A loop phenylalanine flanked by acidic residues marks this site on an anti-sigma factor antagonist from Microbispora. Nearby, a helix presents histidine, arginine, leucine and methionine side chains.

The target sequence is MVALMKDLRVTTNLHPPFTIITVTGELDAASQHLVREAAETPLTRPDVRLLFDLTHLDFIDSSGMDVILDCYSRLDQAGRVAVCGLSAHQQRLFDLMGITGRIPTYPTLQDALTYGAEP

The starting design, a 72-residue minibinder, is SVEEKKKILEEIKDILFQILDNLERAKDELMEEAERRGDEEFAAEVARVYFRSVKPVVEPVMEVEKAWRELR

Predicted structure:
Amino acid sequence: MVALMKDLRVTTNLHPPFTIITVTGELDAASQHLVREAAETPLTRPDVRLLFDLTHLDFIDSSGMDVILDCYSRLDQAGRVAVCGLSAHQQRLFDLMGITGRIPTYPTLQDALTYGAEP
Amino acid sequence: SVEEKKKILEEIKDILFQILDNLERAKDELMEEAERRGDEEFAAEVARVYFRSVKPVVEPVMEVEKAWRELR
Repeated sequence: MVALMKDLRVTTNLHPPFTIITVTGELDAASQHLVREAAETPLTRPDVRLLFDLTHLDFIDSSGMDVILDCYSRLDQAGRVAVCGLSAHQQRLFDLMGITGRIPTYPTLQDALTYGAEP
Repeated sequence: SVEEKKKILEEIKDILFQILDNLERAKDELMEEAERRGDEEFAAEVARVYFRSVKPVVEPVMEVEKAWRELR
């Protein structure tokens, strides 16, 4: 049984102007609470800017996408939440689900820090 | 076998993406017509119906992908 499940790993790092939430593994209904928990402290600051680094994400479903959308809704401004590091396939899923109309996505963390830091 | 099950899941996903491609093509054609007519209400309706139609197809794609990953 142990080899059949990957743990989701979530880390939070301050990299002004962003708080970067890095997610590794499988983000789904069973694991999404770990990302919600990691976001709780940053979200107490209404001027926070969240960047979800999904470069090492292996899988995401609609439950995982809802976490990101809920953070967007709580910060109530399009420029306060961004995502980076999606694979081409994951990017297509985000596009199809309508997420990219509200939340900017960047190919890499470096692109997000360069282009996403503009006020 | 695991390989046979993976092949079936891939075939299902291929069909789902064919449906998504067709929905996008239909949406693009209707948007072009709306733009030619200057009918902004129709364009908004096309967009609304498109996203409502796409979401229930994308959800099974992700379910199939999860099932595929769980086969080892």

Structures and outcomes here all come from computation, and none is measured. Each mutant is compared with the parent, the best design so far.

At the start, the binder's first helix sets Phe17 against target His89 and Arg92, and Asp21 pairs with that arginine. Its second helix runs from target Leu96 and Met97, past Leu93, to the loop residues Phe59, Glu26 and Asp28.

The F17Q and E65Q mutant merits a look, as it greatly impairs predicted binding. In the parent, both binder residues lean on target His89, and Glu65 also hydrogen-bonds to it. The mutant cannot be placed reliably, so the loss of ring and charge cannot be weighed separately.

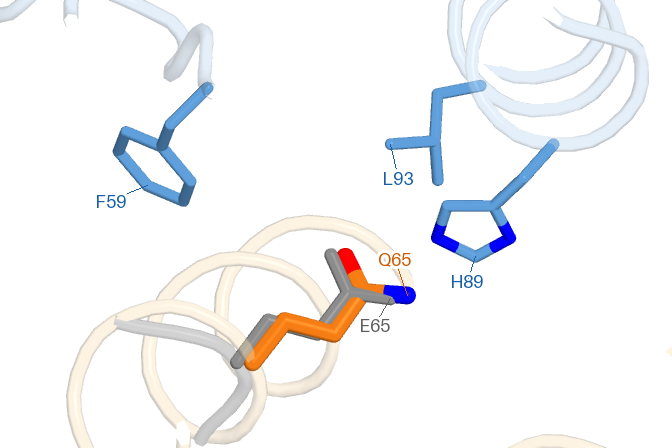
E65Q, laid onto the parent's pose, near target Phe59, His89 and Leu93, with the old side chain gray, the new one orange and target residues blue. These views use one predicted model apiece and draw its polar contacts as dashes; some don't hold up in repeat predictions, and the text doesn't count them.

Modelling M62F shows that it helps binding. Binder Met62 lies against target Asp61, Ser62, Met65 and Leu93, and the phenylalanine keeps these neighbors while reaching Ile60. A broad, rigid ring probably fills this partly nonpolar surface better. This mutant becomes the parent.

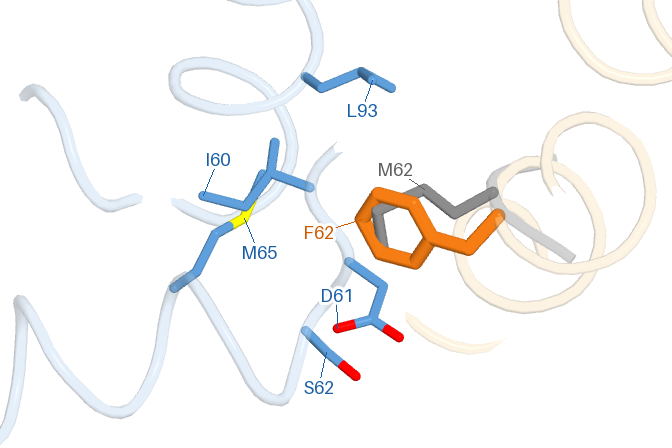
M62F with target Ile60, Asp61, Ser62, Met65 and Leu93.

With V61I in place, the binder is predicted to match the parent. Valine and isoleucine alike only graze target Leu93, so the extra carbon seems to find nothing to fill. Valine stays.

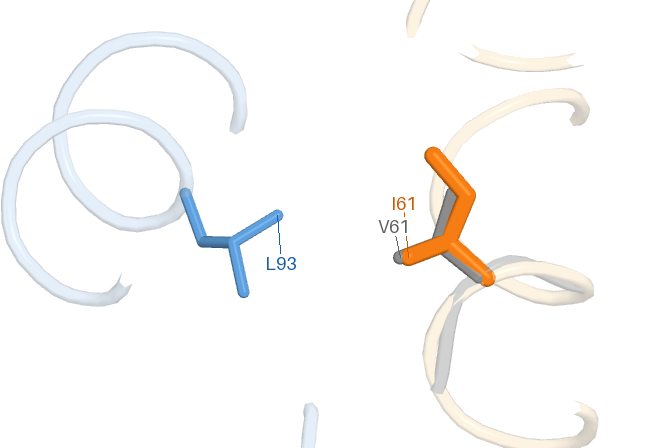
V61I beside target Leu93.

E59K and E65D together weaken computed binding. Binder Lys59 loses the glutamate's hydrogen bond to target Ser62. The shorter Asp65 gives up target His89 and only brushes Phe59. Either loss could matter, and neither mutation is kept.

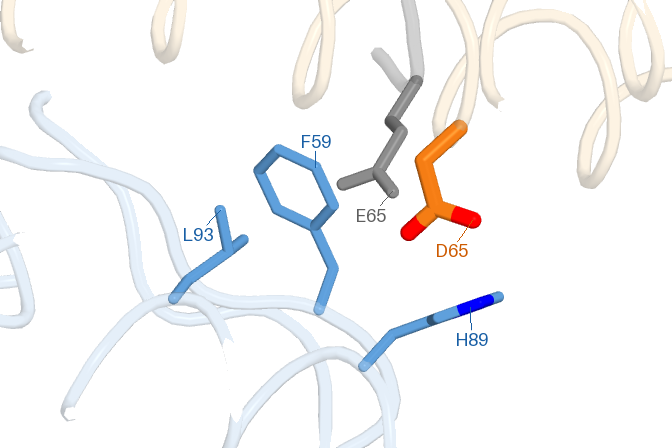
E65D with target Phe59, His89 and Leu93.

For Y50R, the predicted effect is strongly unfavorable. Binder Tyr50 has only a glancing contact with target Leu96, yet the arginine mutant has no dependable pose. That contact hardly explains the result, though a charge may sit poorly beside this hydrophobic patch.

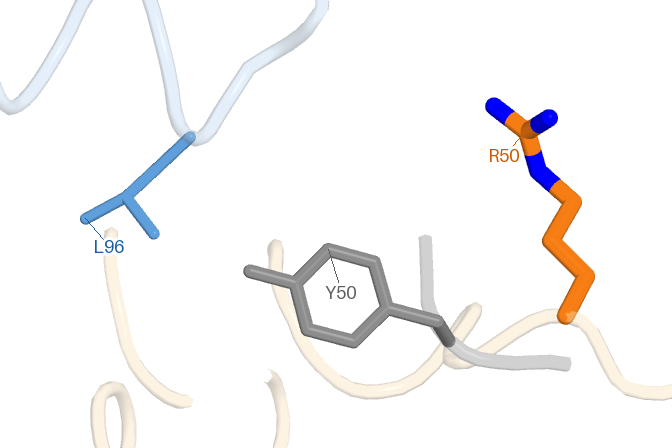
Y50R near target Leu96.

The mutations E24L and E70R leave the computed binding about unchanged. Binder position 24 trades a faint touch on target Arg92 for packing against Leu96, while position 70 has no stable partner either way. Binder Val58 loses Leu96, perhaps offsetting the gain. The parent stands.

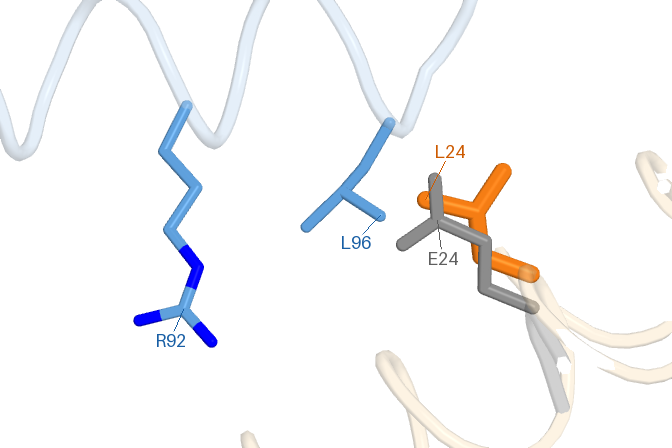
E24L with target Arg92 and Leu96.

F62T with R69H deserves a look, since it sharply lowers predicted binding. The small binder Thr62 keeps target Ile60 and Asp61 but loses Ser62, Met65 and Leu93. Binder His69 retains only target Phe59, dropping the arginine's salt bridge to Glu26 and hydrogen bond to the Asp58 backbone. This mutant cannot separate those costs.

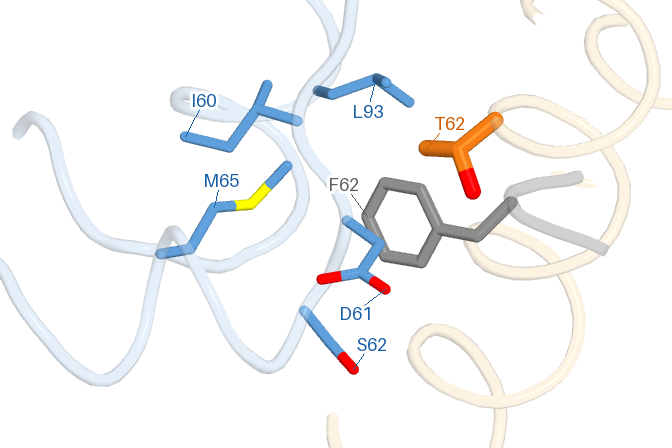
F62T with target Ile60, Asp61, Ser62, Met65 and Leu93.

When modelled, K13Y neither helps nor hurts binding appreciably. The tyrosine rests on target His89, which the lysine scarcely reaches, but binder Glu65 lets go of that histidine. One contact apparently replaces another, and Lys13 stays.

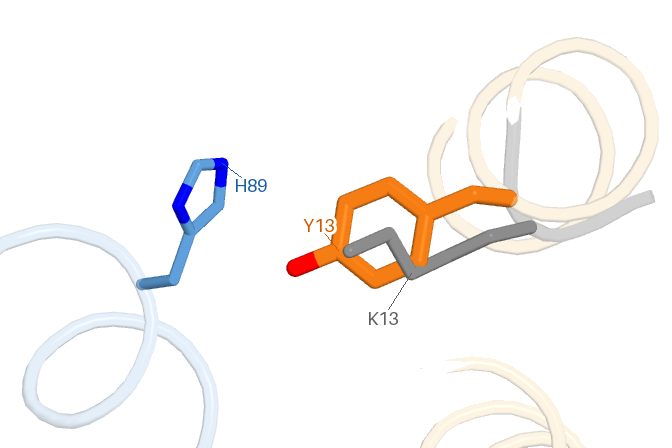
K13Y beside target His89.

Carrying D21K, the binder is expected to fall far short of the parent. Binder Asp21 forms a salt bridge with target Arg92, whereas the lysine hardly meets it. Replacing attraction with like-charge repulsion is the likely cause.

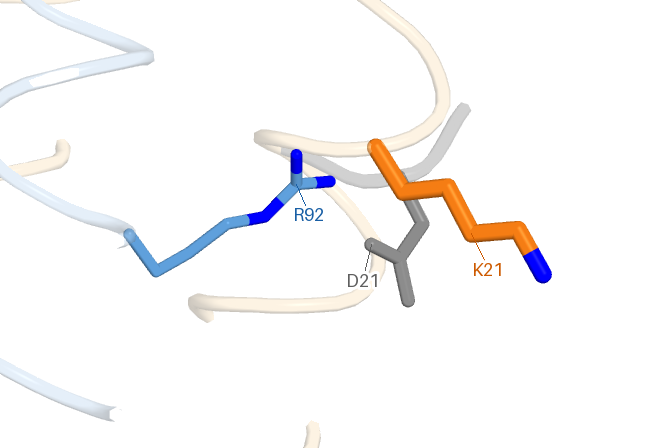
D21K beside target Arg92.

E59L in the binder leaves predicted binding much as it is. The hydrogen bond to target Ser62 disappears, and the leucine only skims Ser62 and Met97. That bond therefore looks dispensable, but with no gain the glutamate remains.

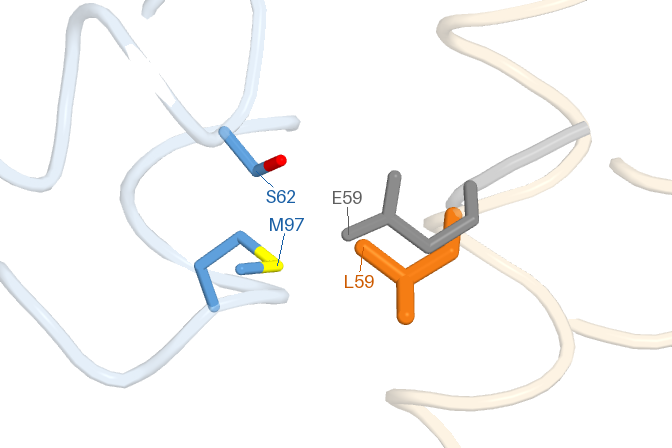
E59L with target Ser62 and Met97.

The computed effect of E59R is highly unfavorable. The arginine also loses target Ser62 and finds no lasting partner. Since leucine is tolerated without that bond, positive charge is the likelier problem, which would also fit the earlier lysine mutant.

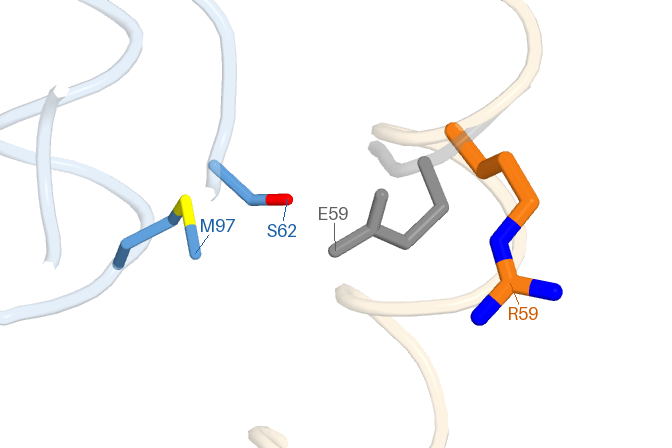
E59R with target Ser62 and Met97.

For L20F with D21E, the prediction is much weaker binding than the parent's. Binder Phe20 contacts target Leu96 just as the leucine does, but Glu21 fails to hold the salt bridge to Arg92. The bulkier ring or the longer acid could be responsible.

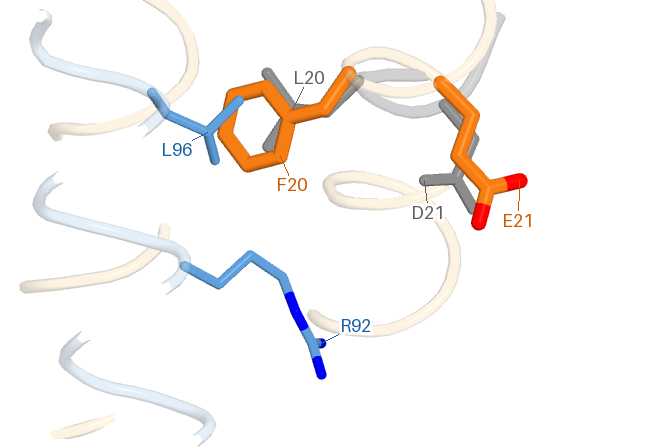
L20F and D21E with target Arg92 and Leu96.

The V54I and R69L mutant merits a look, as it improves predicted binding. Binder position 54 shifts from target Leu96 to Met97. Binder Leu69 keeps target Phe59 while giving up the polar links to Glu26 and Asp58. Nonpolar packing may outweigh those links, though neither mutation earns the credit alone. Their loss now seems a poorer explanation than F62T for the earlier F62T and R69H result.

Elsewhere, binder Glu24 reaches target Leu96, Tyr50 hydrogen-bonds to the Leu96 backbone, and Phe51 meets Met97. These contacts also appear in neutral and weaker mutants, so they cannot by themselves explain the gain. Both mutations pass into the new parent.

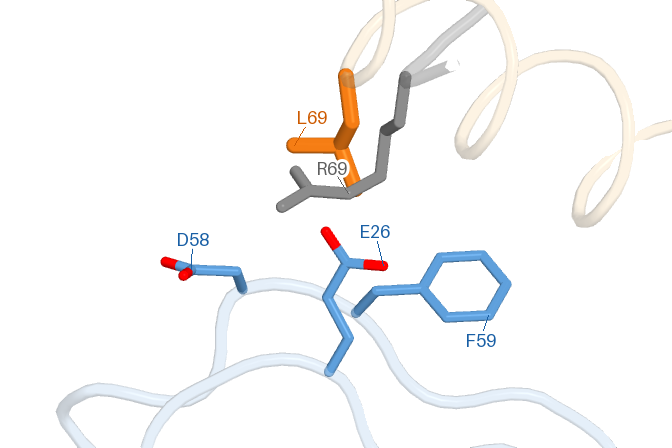
R69L with target Glu26, Asp58 and Phe59.

Modelling K66R with R72N finds no clear help or harm to binding. Binder Arg66 keeps target Phe59 and Asp28 and exchanges Glu26 for Asp61 as a salt-bridge partner, so either cation seems to suit this acidic patch. Binder position 72 makes no persistent contact. The parent stands.

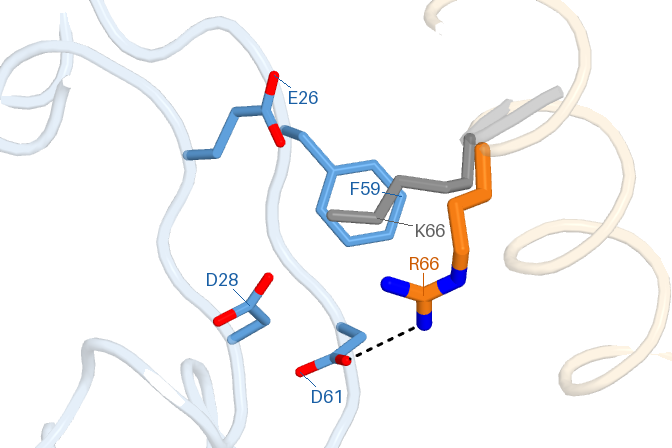
K66R with target Glu26, Asp28, Phe59 and Asp61.

With E24A and K66R in place, the binder is predicted to keep level with the parent. Binder Ala24 loses the glutamate's salt bridge to target Arg92 and most of its contact with Leu96. Binder Arg66 stays on target Phe59 and pairs with Asp61 in place of Glu26 and Asp28. Glu24 seems optional, but neither mutation is adopted.

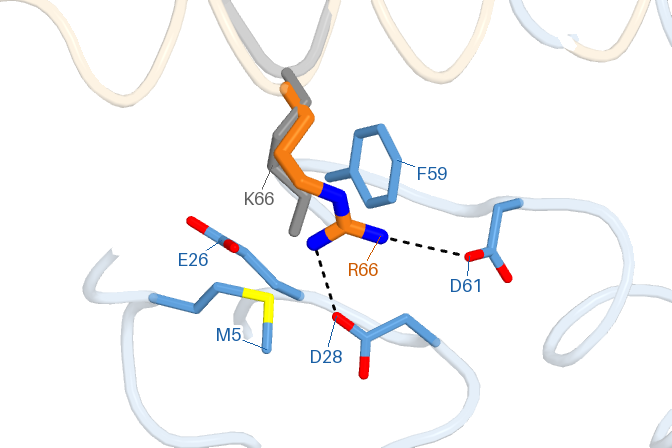
K66R with target Glu26, Asp28, Phe59 and Asp61.

Y50V and E59M together reduce computed binding. Binder Val50 cannot make the tyrosine's hydrogen bond to the target Leu96 backbone, and Met59 merely rests against target Ser62. Given the earlier tolerance of E59L, losing the tyrosine is the likelier cost, though it is not isolated.

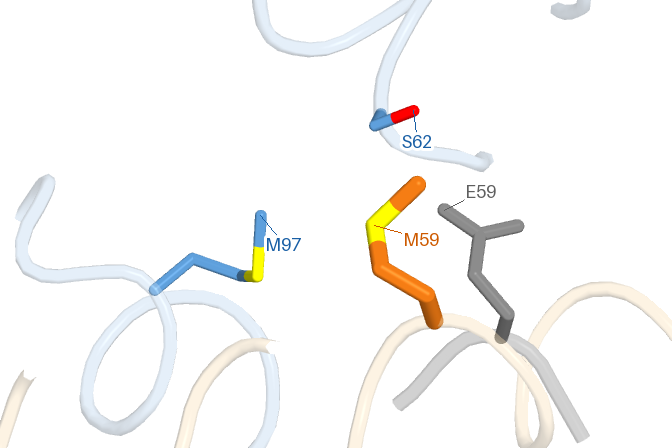
E59M with target Ser62 and Met97.

For K13Y with E65R, the expected effect is severely unfavorable. In this parent, binder Lys13 hydrogen-bonds to target His89 and Glu65 lies against Phe59, but the mutant yields no trustworthy pose. K13Y alone is neutral in the previous parent, which casts suspicion on the charge reversal without proving it.

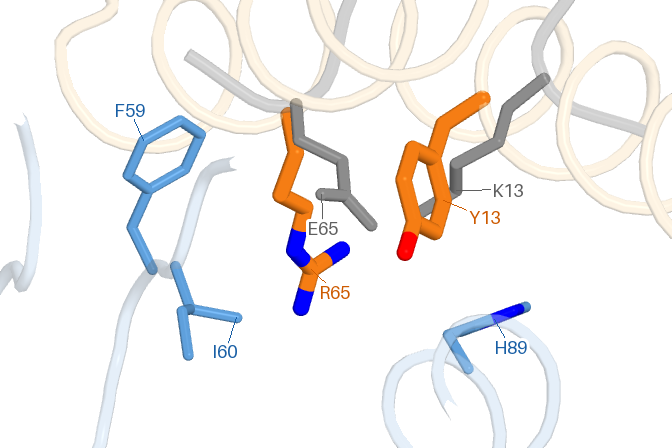
E65R and K13Y with target Phe59, Ile60 and His89.

The mutation D21E leaves predicted binding essentially unchanged. Here the glutamate preserves the salt bridge to target Arg92, so either acid can apparently serve. This suggests that L20F contributes to the earlier double mutant's drop, although the parents differ. Asp21 stays.

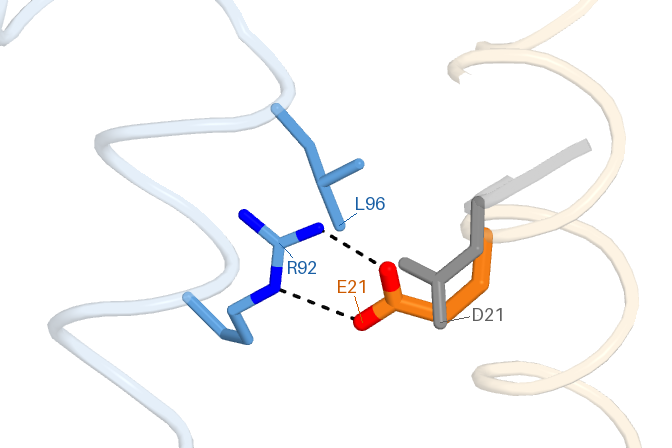
D21E with target Arg92 and Leu96.

The best design carries M62F, V54I and R69L. It has a confidently modelled interface and is predicted to bind far better than the start.

Its sequence is SVEEKKKILEEIKDILFQILDNLERAKDELMEEAERRGDEEFAAEVARVYFRSIKPVVEPVFEVEKAWLELR

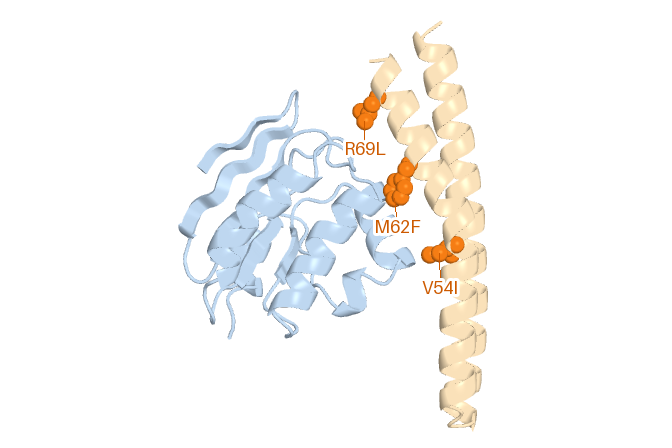
The final complex, with the target pale blue, the binder pale orange and side chains that differ from the start as orange spheres.

For this target, the predictions favor a large aromatic side chain at binder position 62, covering the target surface from Phe59 to Met65, and an acid at binder position 21 facing Arg92. Binder Phe17, Leu20, Phe51, Ile54 and Val58 supply nonpolar packing along the target helix from His89 to Met97, with Tyr50 bonding to the Leu96 backbone. Around target Phe59, the favored arrangement is binder Glu65, Leu69, and a lysine or arginine at 66 to meet the neighboring acids.

The predictions disfavor positive charge at binder positions 21, 50 and 59. Less certainly, because the evidence comes from paired mutations, they argue against shrinking Phe62 or Tyr50, enlarging Leu20, or replacing Phe17 or Glu65. Binder positions 24, 61, 70 and 72 appear to tolerate the substitutions tried.